The target is a bacterial polymerase nucleotidyl transferase domain-containing protein.

Target sequence: MTGTEALEKLRAGHSEIQGRFEVERLGLFGSAARDELREDSDVDILVKFHGPTRYDSYRGLQQALEALLGRRVDLVTESGLKPRARAGVARDLIHVA

Starting minibinder sequence: QSLKGYSKEERPRLGRKEKKKAFEKGAEKLKKDPSVKKVAAELLDIRDLLSKQDFTEDMYKSLRNKLREMLKEAPGASAEQLKKLISKIDRILQ

A model of the two together, with the target as the first chain:
Amino acid sequence: MTGTEALEKLRAGHSEIQGRFEVERLGLFGSAARDELREDSDVDILVKFHGPTRYDSYRGLQQALEALLGRRVDLVTESGLKPRARAGVARDLIHVA
Amino acid sequence: QSLKGYSKEERPRLGRKEKKKAFEKGAEKLKKDPSVKKVAAELLDIRDLLSKQDFTEDMYKSLRNKLREMLKEAPGASAEQLKKLISKIDRILQ
Repeated sequence: MTGTEALEKLRAGHSEIQGRFEVERLGLFGSAARDELREDSDVDILVKFHGPTRYDSYRGLQQALEALLGRRVDLVTESGLKPRARAGVARDLIHVA
Repeated sequence: QSLKGYSKEERPRLGRKEKKKAFEKGAEKLKKDPSVKKVAAELLDIRDLLSKQDFTEDMYKSLRNKLREMLKEAPGASAEQLKKLISKIDRILQ
């Protein structure tokens, strides 16, 4: 799977996931966004939920994204993003929804 | 009060590395018993998550609730590890 294919799958499948998990924003970053995704790489996804992040919502979303992509997903919340990573993530970020 | 070279800032605190290590230790203790394999796998998933992002107070509250639900169905050895982790989260949330 390429980063372009991951982006296409996310754009095609995101609306059910957003409603089910109350997702405000969803974005692709990291190697997939830079089109450098390797066959065994995790897909980096940035999320903002409408309300507070809850563990079960986070895990449910991660599992749903993994099912959609057929790949392991590294899911990071905007509030959980470490300060030192923010600039790099912002430069890579491709908005999905 | 105890004055053994500690201040409030020097009392035991759960930093990111300590939080990850606690879940890793719990999972390692349970890996030796196949009957608790699902609990061990979940603890490793939590460790990985802690390595990648900071948890908010609400995230810790909901994680504690998840561990309490797991505790209801846990075999004895995993119940002990779950109780220890819940106690550590209680200290974070104090």

All structures and binding effects here are model predictions, so experiments might show something different.

The Q53T+M59H variant, modelled in complex with the target, is seemingly a far weaker binder than the starting design, our first incumbent. The binder's loop residue Q53 normally hydrogen bonds to the target's Y58 and T77 and to the backbone of L75 and T77, while resting against Y58, V76 and G80. M59, in binder helix 3, lies against the target's T53, Y55 and Y58. The variant has no reliable placement on the target. Threonine may be too short and histidine too polar, but their effects cannot be separated.

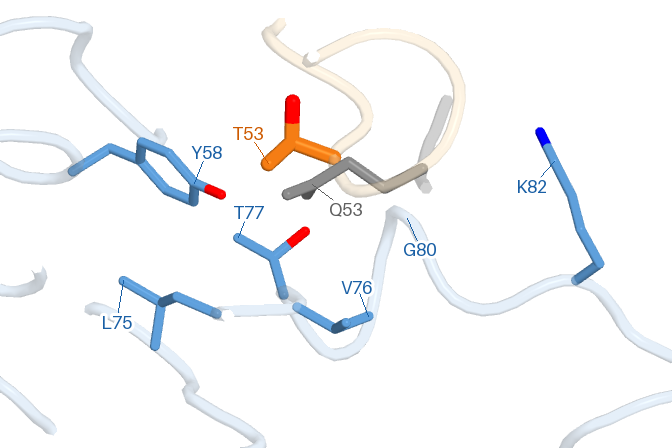
Q53T, with the old side chain in gray, the new one in orange, and target residues including Y58, L75 and T77 in blue. Throughout, dashed lines are the polar contacts of just the one model drawn; only those that persist from model to model count as bonds in the text.

D54E is worth a look, because it leaves predicted binding about where it was. This binder loop position keeps its backbone hydrogen bond with the target's G80 but loses its salt bridge to K82, and neighbouring Q53 lets go of the target's L75 backbone. The salt bridge appears dispensable, and the incumbent stays.

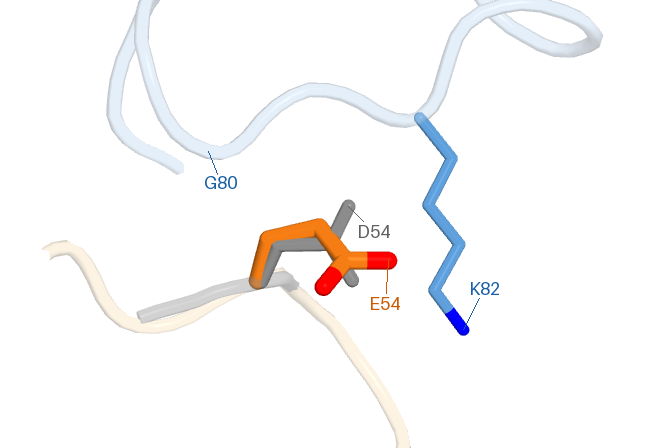
D54E beside target residues G80 and K82.

In the Q53N+D58E variant, predicted recognition of the target is poorer than in the incumbent. In binder helix 3, E58 touches the target's P52 just as D58 did. Binder N53, one methylene shorter than glutamine, keeps its hydrogen bonds to the target's Y58 and strand backbone but no longer reaches V76, G80 or the T77 side chain. Lost reach is the likelier cause, though both positions changed.

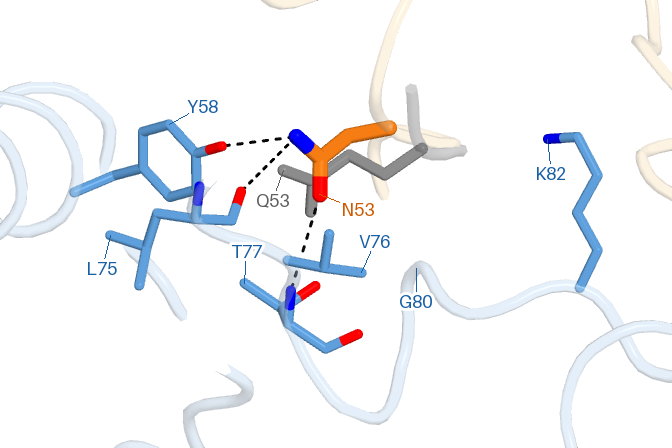
Q53N with target residues Y58, L75, V76, T77 and G80.

Modelled with the target, the T56N+S62N variant is seemingly a weaker binder. Binder loop position 56 trades a glancing contact with the target's S79 for equally faint ones with P52 and T53. In helix 3, N62 does what serine did, lying against the target's R54 and hydrogen bonding to the Y55 backbone. The binder shifts, however: its M59 meets the target's R54, its E42 loses a salt bridge to R59, and its D58 leaves P52. Either mutation could be responsible.

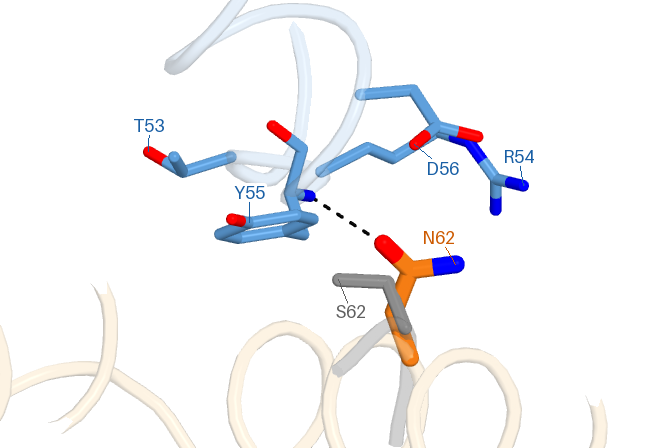
S62N among target residues T53, R54, Y55 and D56.

K19L+Q53N merits a look, because it is predicted to impair binding. Position 19, in binder helix 1, makes no lasting contact with the target as lysine or leucine. N53 again falls short of the target's V76, G80 and T77 side chain. The same losses in different weaker variants strengthen the case against shortening Q53.

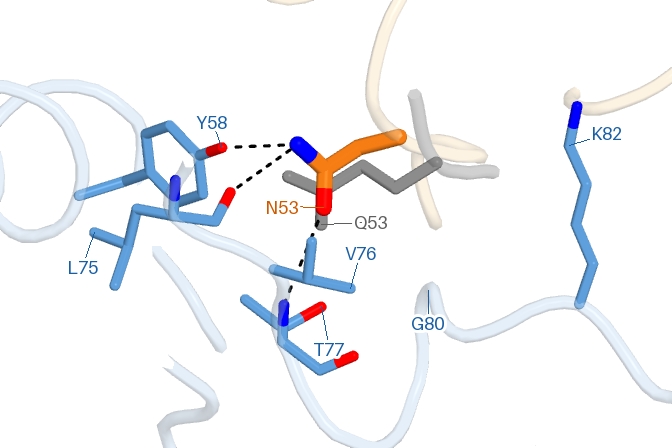
Q53N alongside the target's Y58, V76, T77 and G80.

In the D58A variant, computed recognition of the target is about equal to the incumbent's. Where the binder's aspartate rested against the target's P52, alanine only grazes P52 and T53. The binder shifts, and its D54 loses the salt bridge to the target's K82. Neither contact seems to matter much, but a tie does not replace the incumbent.

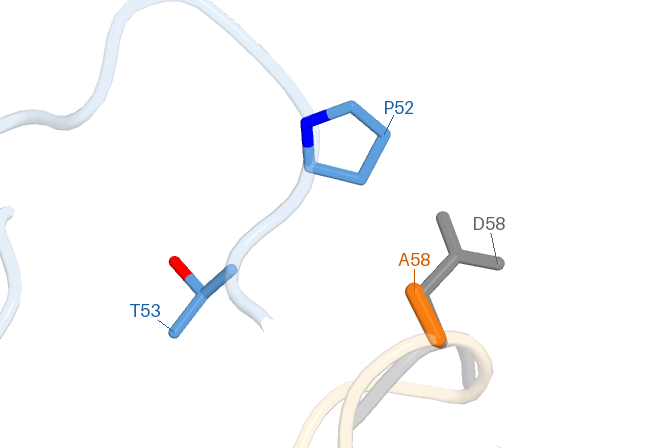
D58A near target residues P52 and T53.

The R16I variant, modelled in the complex, is seemingly no different as a binder. R16, in binder helix 1, sits near the target's K82, positive charge beside positive charge. Isoleucine removes that pairing and makes no lasting target contact, and the binder shifts. Any repulsion was probably mild, as it can be between flexible side chains exposed to water.

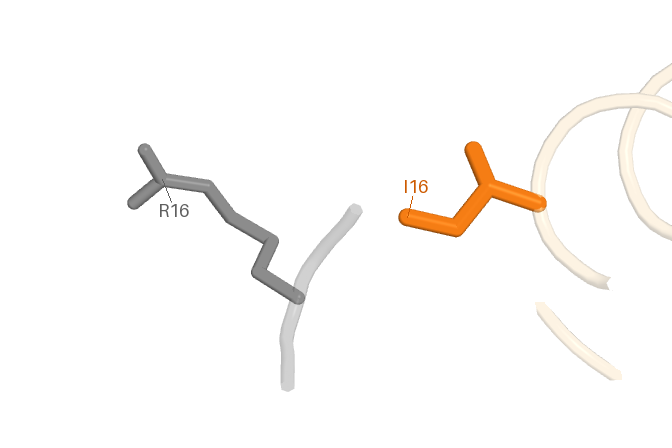
R16I, with the old binder overlaid on the new pose and no target residue near enough to draw.

D58I+L63E deserves attention, because it severely impairs predicted binding. In the incumbent's helix 3, D58 touches the target's P52 and L63 lies against its Y55. The variant cannot be placed on the target with any certainty. Since position 58 tolerates alanine, suspicion falls on L63E: a carboxylate is costly to strip of water and press against an aromatic ring. A contribution from isoleucine cannot be excluded.

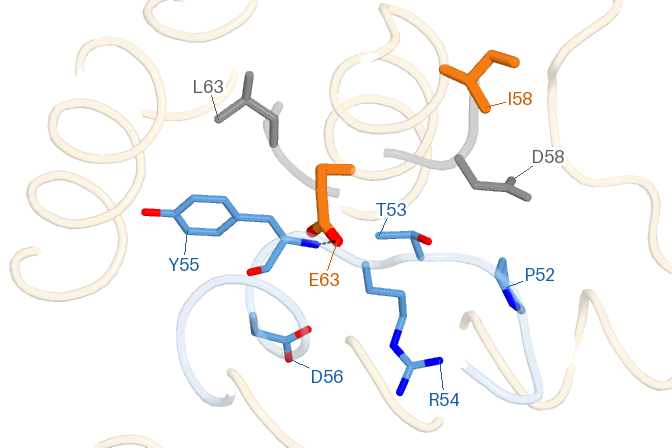
L63E and D58I with target residues P52, T53, R54, Y55 and D56.

In the L49R+K52A variant, modelled recognition is poorer than in the incumbent. L49, in binder helix 2, covers the target's Y55 and Y58. Arginine abandons both for a salt bridge with the target's E66 and a hydrogen bond to the V73 backbone, landing near the like charges of R59 and R72. Binder position 52 swaps contact with the target's D74 for a backbone hydrogen bond with K82. Elsewhere, binder D45 pairs with target R72, S51 and D54 make new contacts with target K82, and Q53 loses its bonds to target Y58 and L75. The new contacts apparently cannot repay the lost grip on the tyrosines, though neither mutation is isolated.

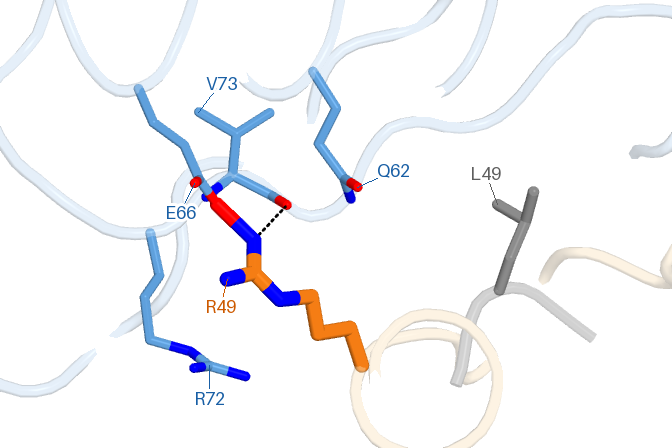
L49R with target residues Q62, E66, R72 and V73, the old binder overlaid on the new pose.

The R16N+I46W variant, modelled with its target, is seemingly a far weaker binder. I46, in binder helix 2, normally sits against the target's Y55, and this variant finds no dependable binding arrangement. Losing the binder's R16 was harmless with isoleucine, so a reasonable inference is that tryptophan is too bulky for the space beside Y55. Asparagine at 16 remains untested alone.

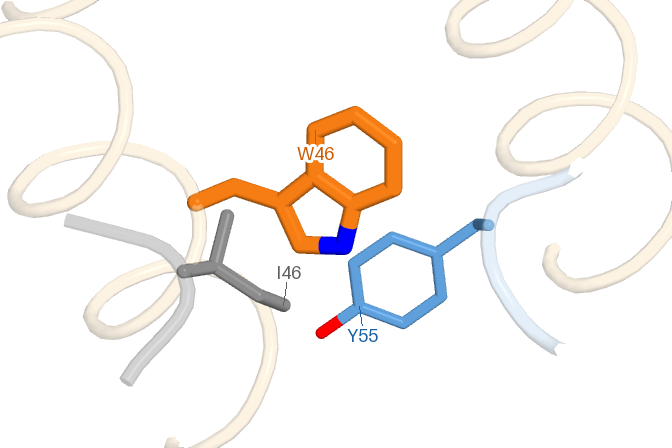
I46W next to the target's Y55.

S62N is worth examining alone, because it impairs predicted binding. The binder's asparagine keeps serine's contact with the target's R54 and its hydrogen bond to the Y55 backbone, and adds contact with Y55 and a bond to the D56 backbone. Those gains do not explain the decline. A larger side chain may simply fit less comfortably here, which would also account for T56N+S62N.

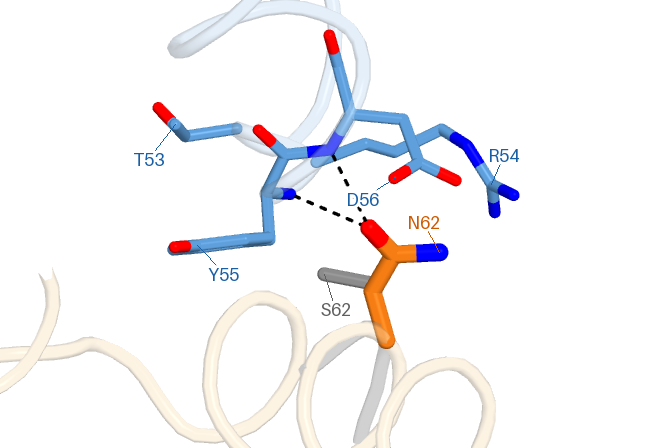
S62N beside the target's R54, Y55 and D56.

In the Q53N variant, predicted recognition is poorer than in the incumbent. The binder's asparagine holds the target's Y58 and L75 backbone but loses V76, T77 and G80. The binder shifts, bringing its Y6 against the target's G88 and V89 and its E10 against R84, while its E42 loses the salt bridge to R59. This mutation is thus enough to do harm alone, probably because only the longer glutamine spans the site.

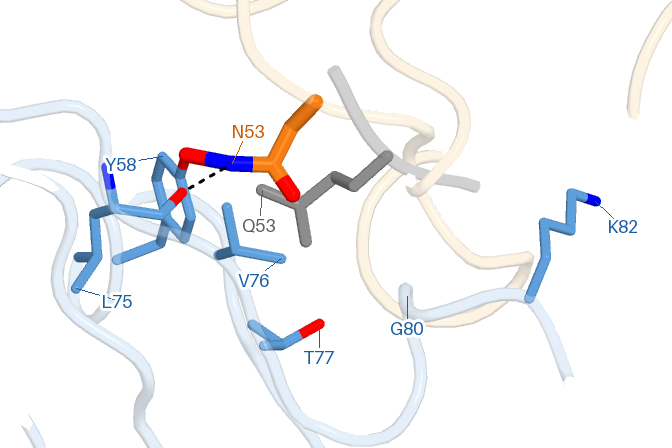
Q53N with the target's Y58, L75, V76, T77 and G80.

Modelled in complex, the R16V+K66Y variant is seemingly a weaker binder. Binder V16 has no persistent target contact, and Y66, in helix 3, touches the target's Y55 as lysine did. The contacts offer little explanation. Because the similar R16I was neutral, the bulky ring at 66 is the more plausible cause.

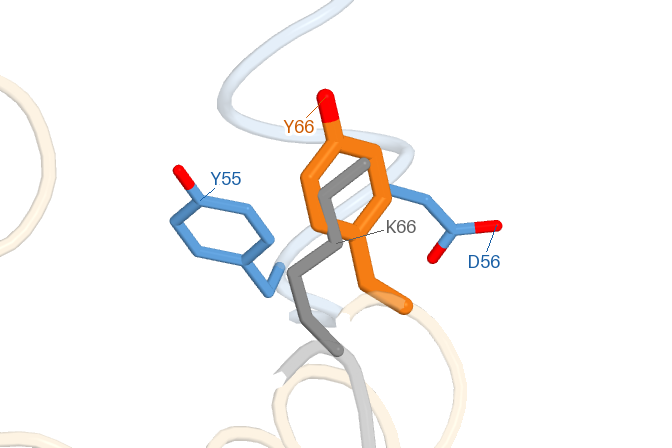
K66Y near target residues Y55 and D56.

D54R+K66V is worth a look, because it improves predicted binding. The binder's R54 gives up the salt bridge to the target's K82, keeps the backbone hydrogen bond with G80, and now also lies against G80. Binder V66 maintains contact with the target's Y55 using a compact, nonpolar side chain. Elsewhere, binder S51 gains a backbone hydrogen bond to target K82, and binder F55 meets target Y55. Closer fit at either site could explain the gain, so neither mutation gets sole credit. Both are carried forward in the new incumbent.

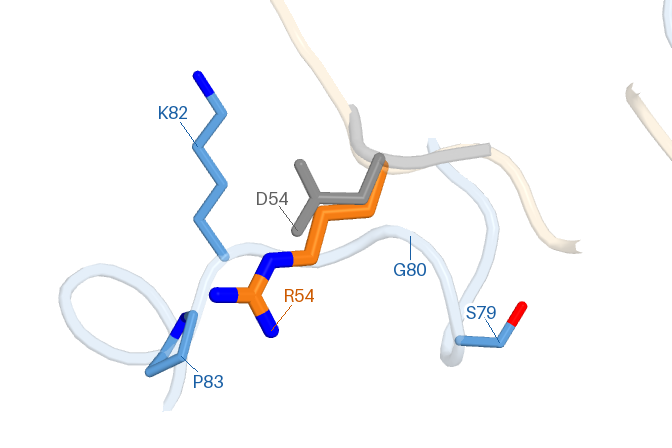
D54R among target residues S79, G80, K82 and P83.

In the D45F variant, predicted recognition is improved over the new incumbent. D45, in binder helix 2, lay against the target's R59 and formed a salt bridge with it. Phenylalanine gives up that charge pair but spreads across the target's Y55, Y58, R59 and Q62. Binder E42, already paired with R59, now rests against it too, while binder Q53 and F55 lose their close packing with target Y58 and Y55, respectively. Tyrosine rings and arginine's flat guanidinium group make good partners for an aromatic ring, which probably buries more surface here. D45F joins the incumbent.

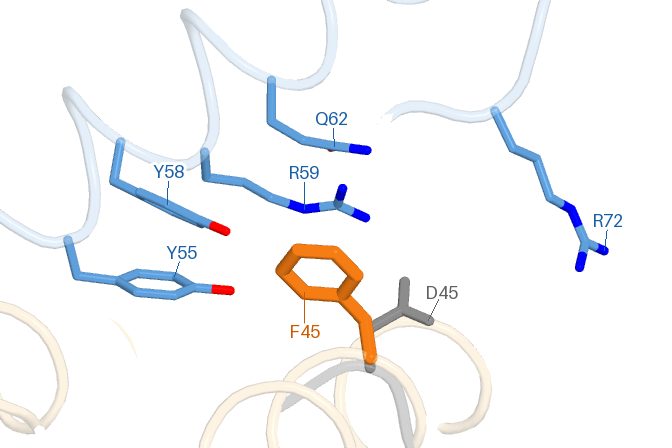
D45F with target residues Y55, Y58, R59, Q62 and R72.

The E42D variant, modelled in complex with the target, is seemingly a weaker binder. In binder helix 2, aspartate preserves the salt bridge to the target's R59 but loses glutamate's hydrogen bond to Y55 and its snug contact with R59. The charge is unchanged, so length appears to matter, and E42 stays.

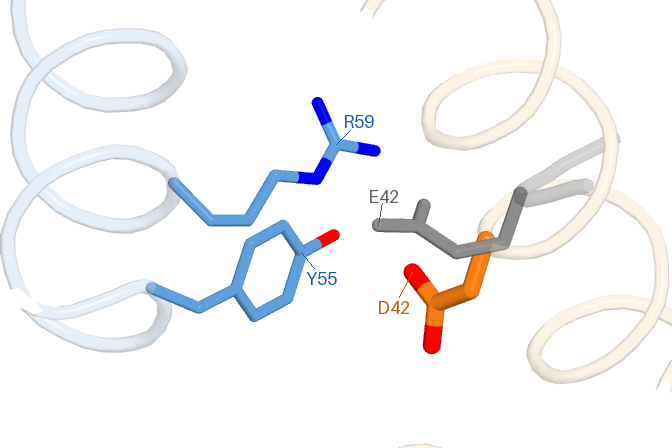
E42D beside the target's Y55 and R59.

The best design overall is D45F+D54R+K66V, which has a confidently modelled interface and is predicted to bind far better than the starting design.

Final sequence: QSLKGYSKEERPRLGRKEKKKAFEKGAEKLKKDPSVKKVAAELLFIRDLLSKQRFTEDMYKSLRNVLREMLKEAPGASAEQLKKLISKIDRILQ

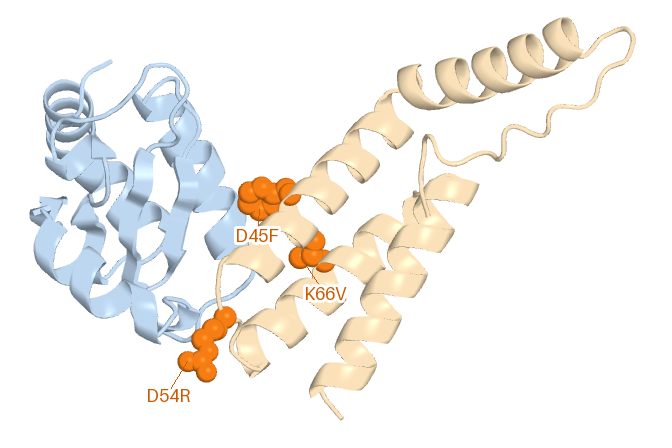
The whole final complex, with the target in pale blue, the binder in pale orange, and side chains that differ from the start as orange spheres.

The predictions favor a binder that surrounds the target's helical Y55 and Y58 with well-fitted nonpolar side chains: an aromatic ring at binder position 45, aliphatic residues at 46, 49 and 63, methionine at 59, and perhaps a compact valine at 66. Around this patch, polar residues need the right length. Binder E42 reaches both Y55 and R59 on the target, Q53 links the target's Y58 to its L75–T77 strand, and the small S62 bonds to the target's Y55 backbone. Binder position 54 holds the target's G80 through its backbone and needs no negative charge, while positions 16 and 58 each tolerate a nonpolar replacement.

The clearest things to avoid, according to the predictions, are shortening binder residue 42 or 53 and enlarging 62 to asparagine. Paired mutations also argue, less directly, against charge at 49 or 63, histidine at 59, and large rings at 46 or 66. On this target, covering the tyrosines closely is expected to be worth more than adding polar contacts.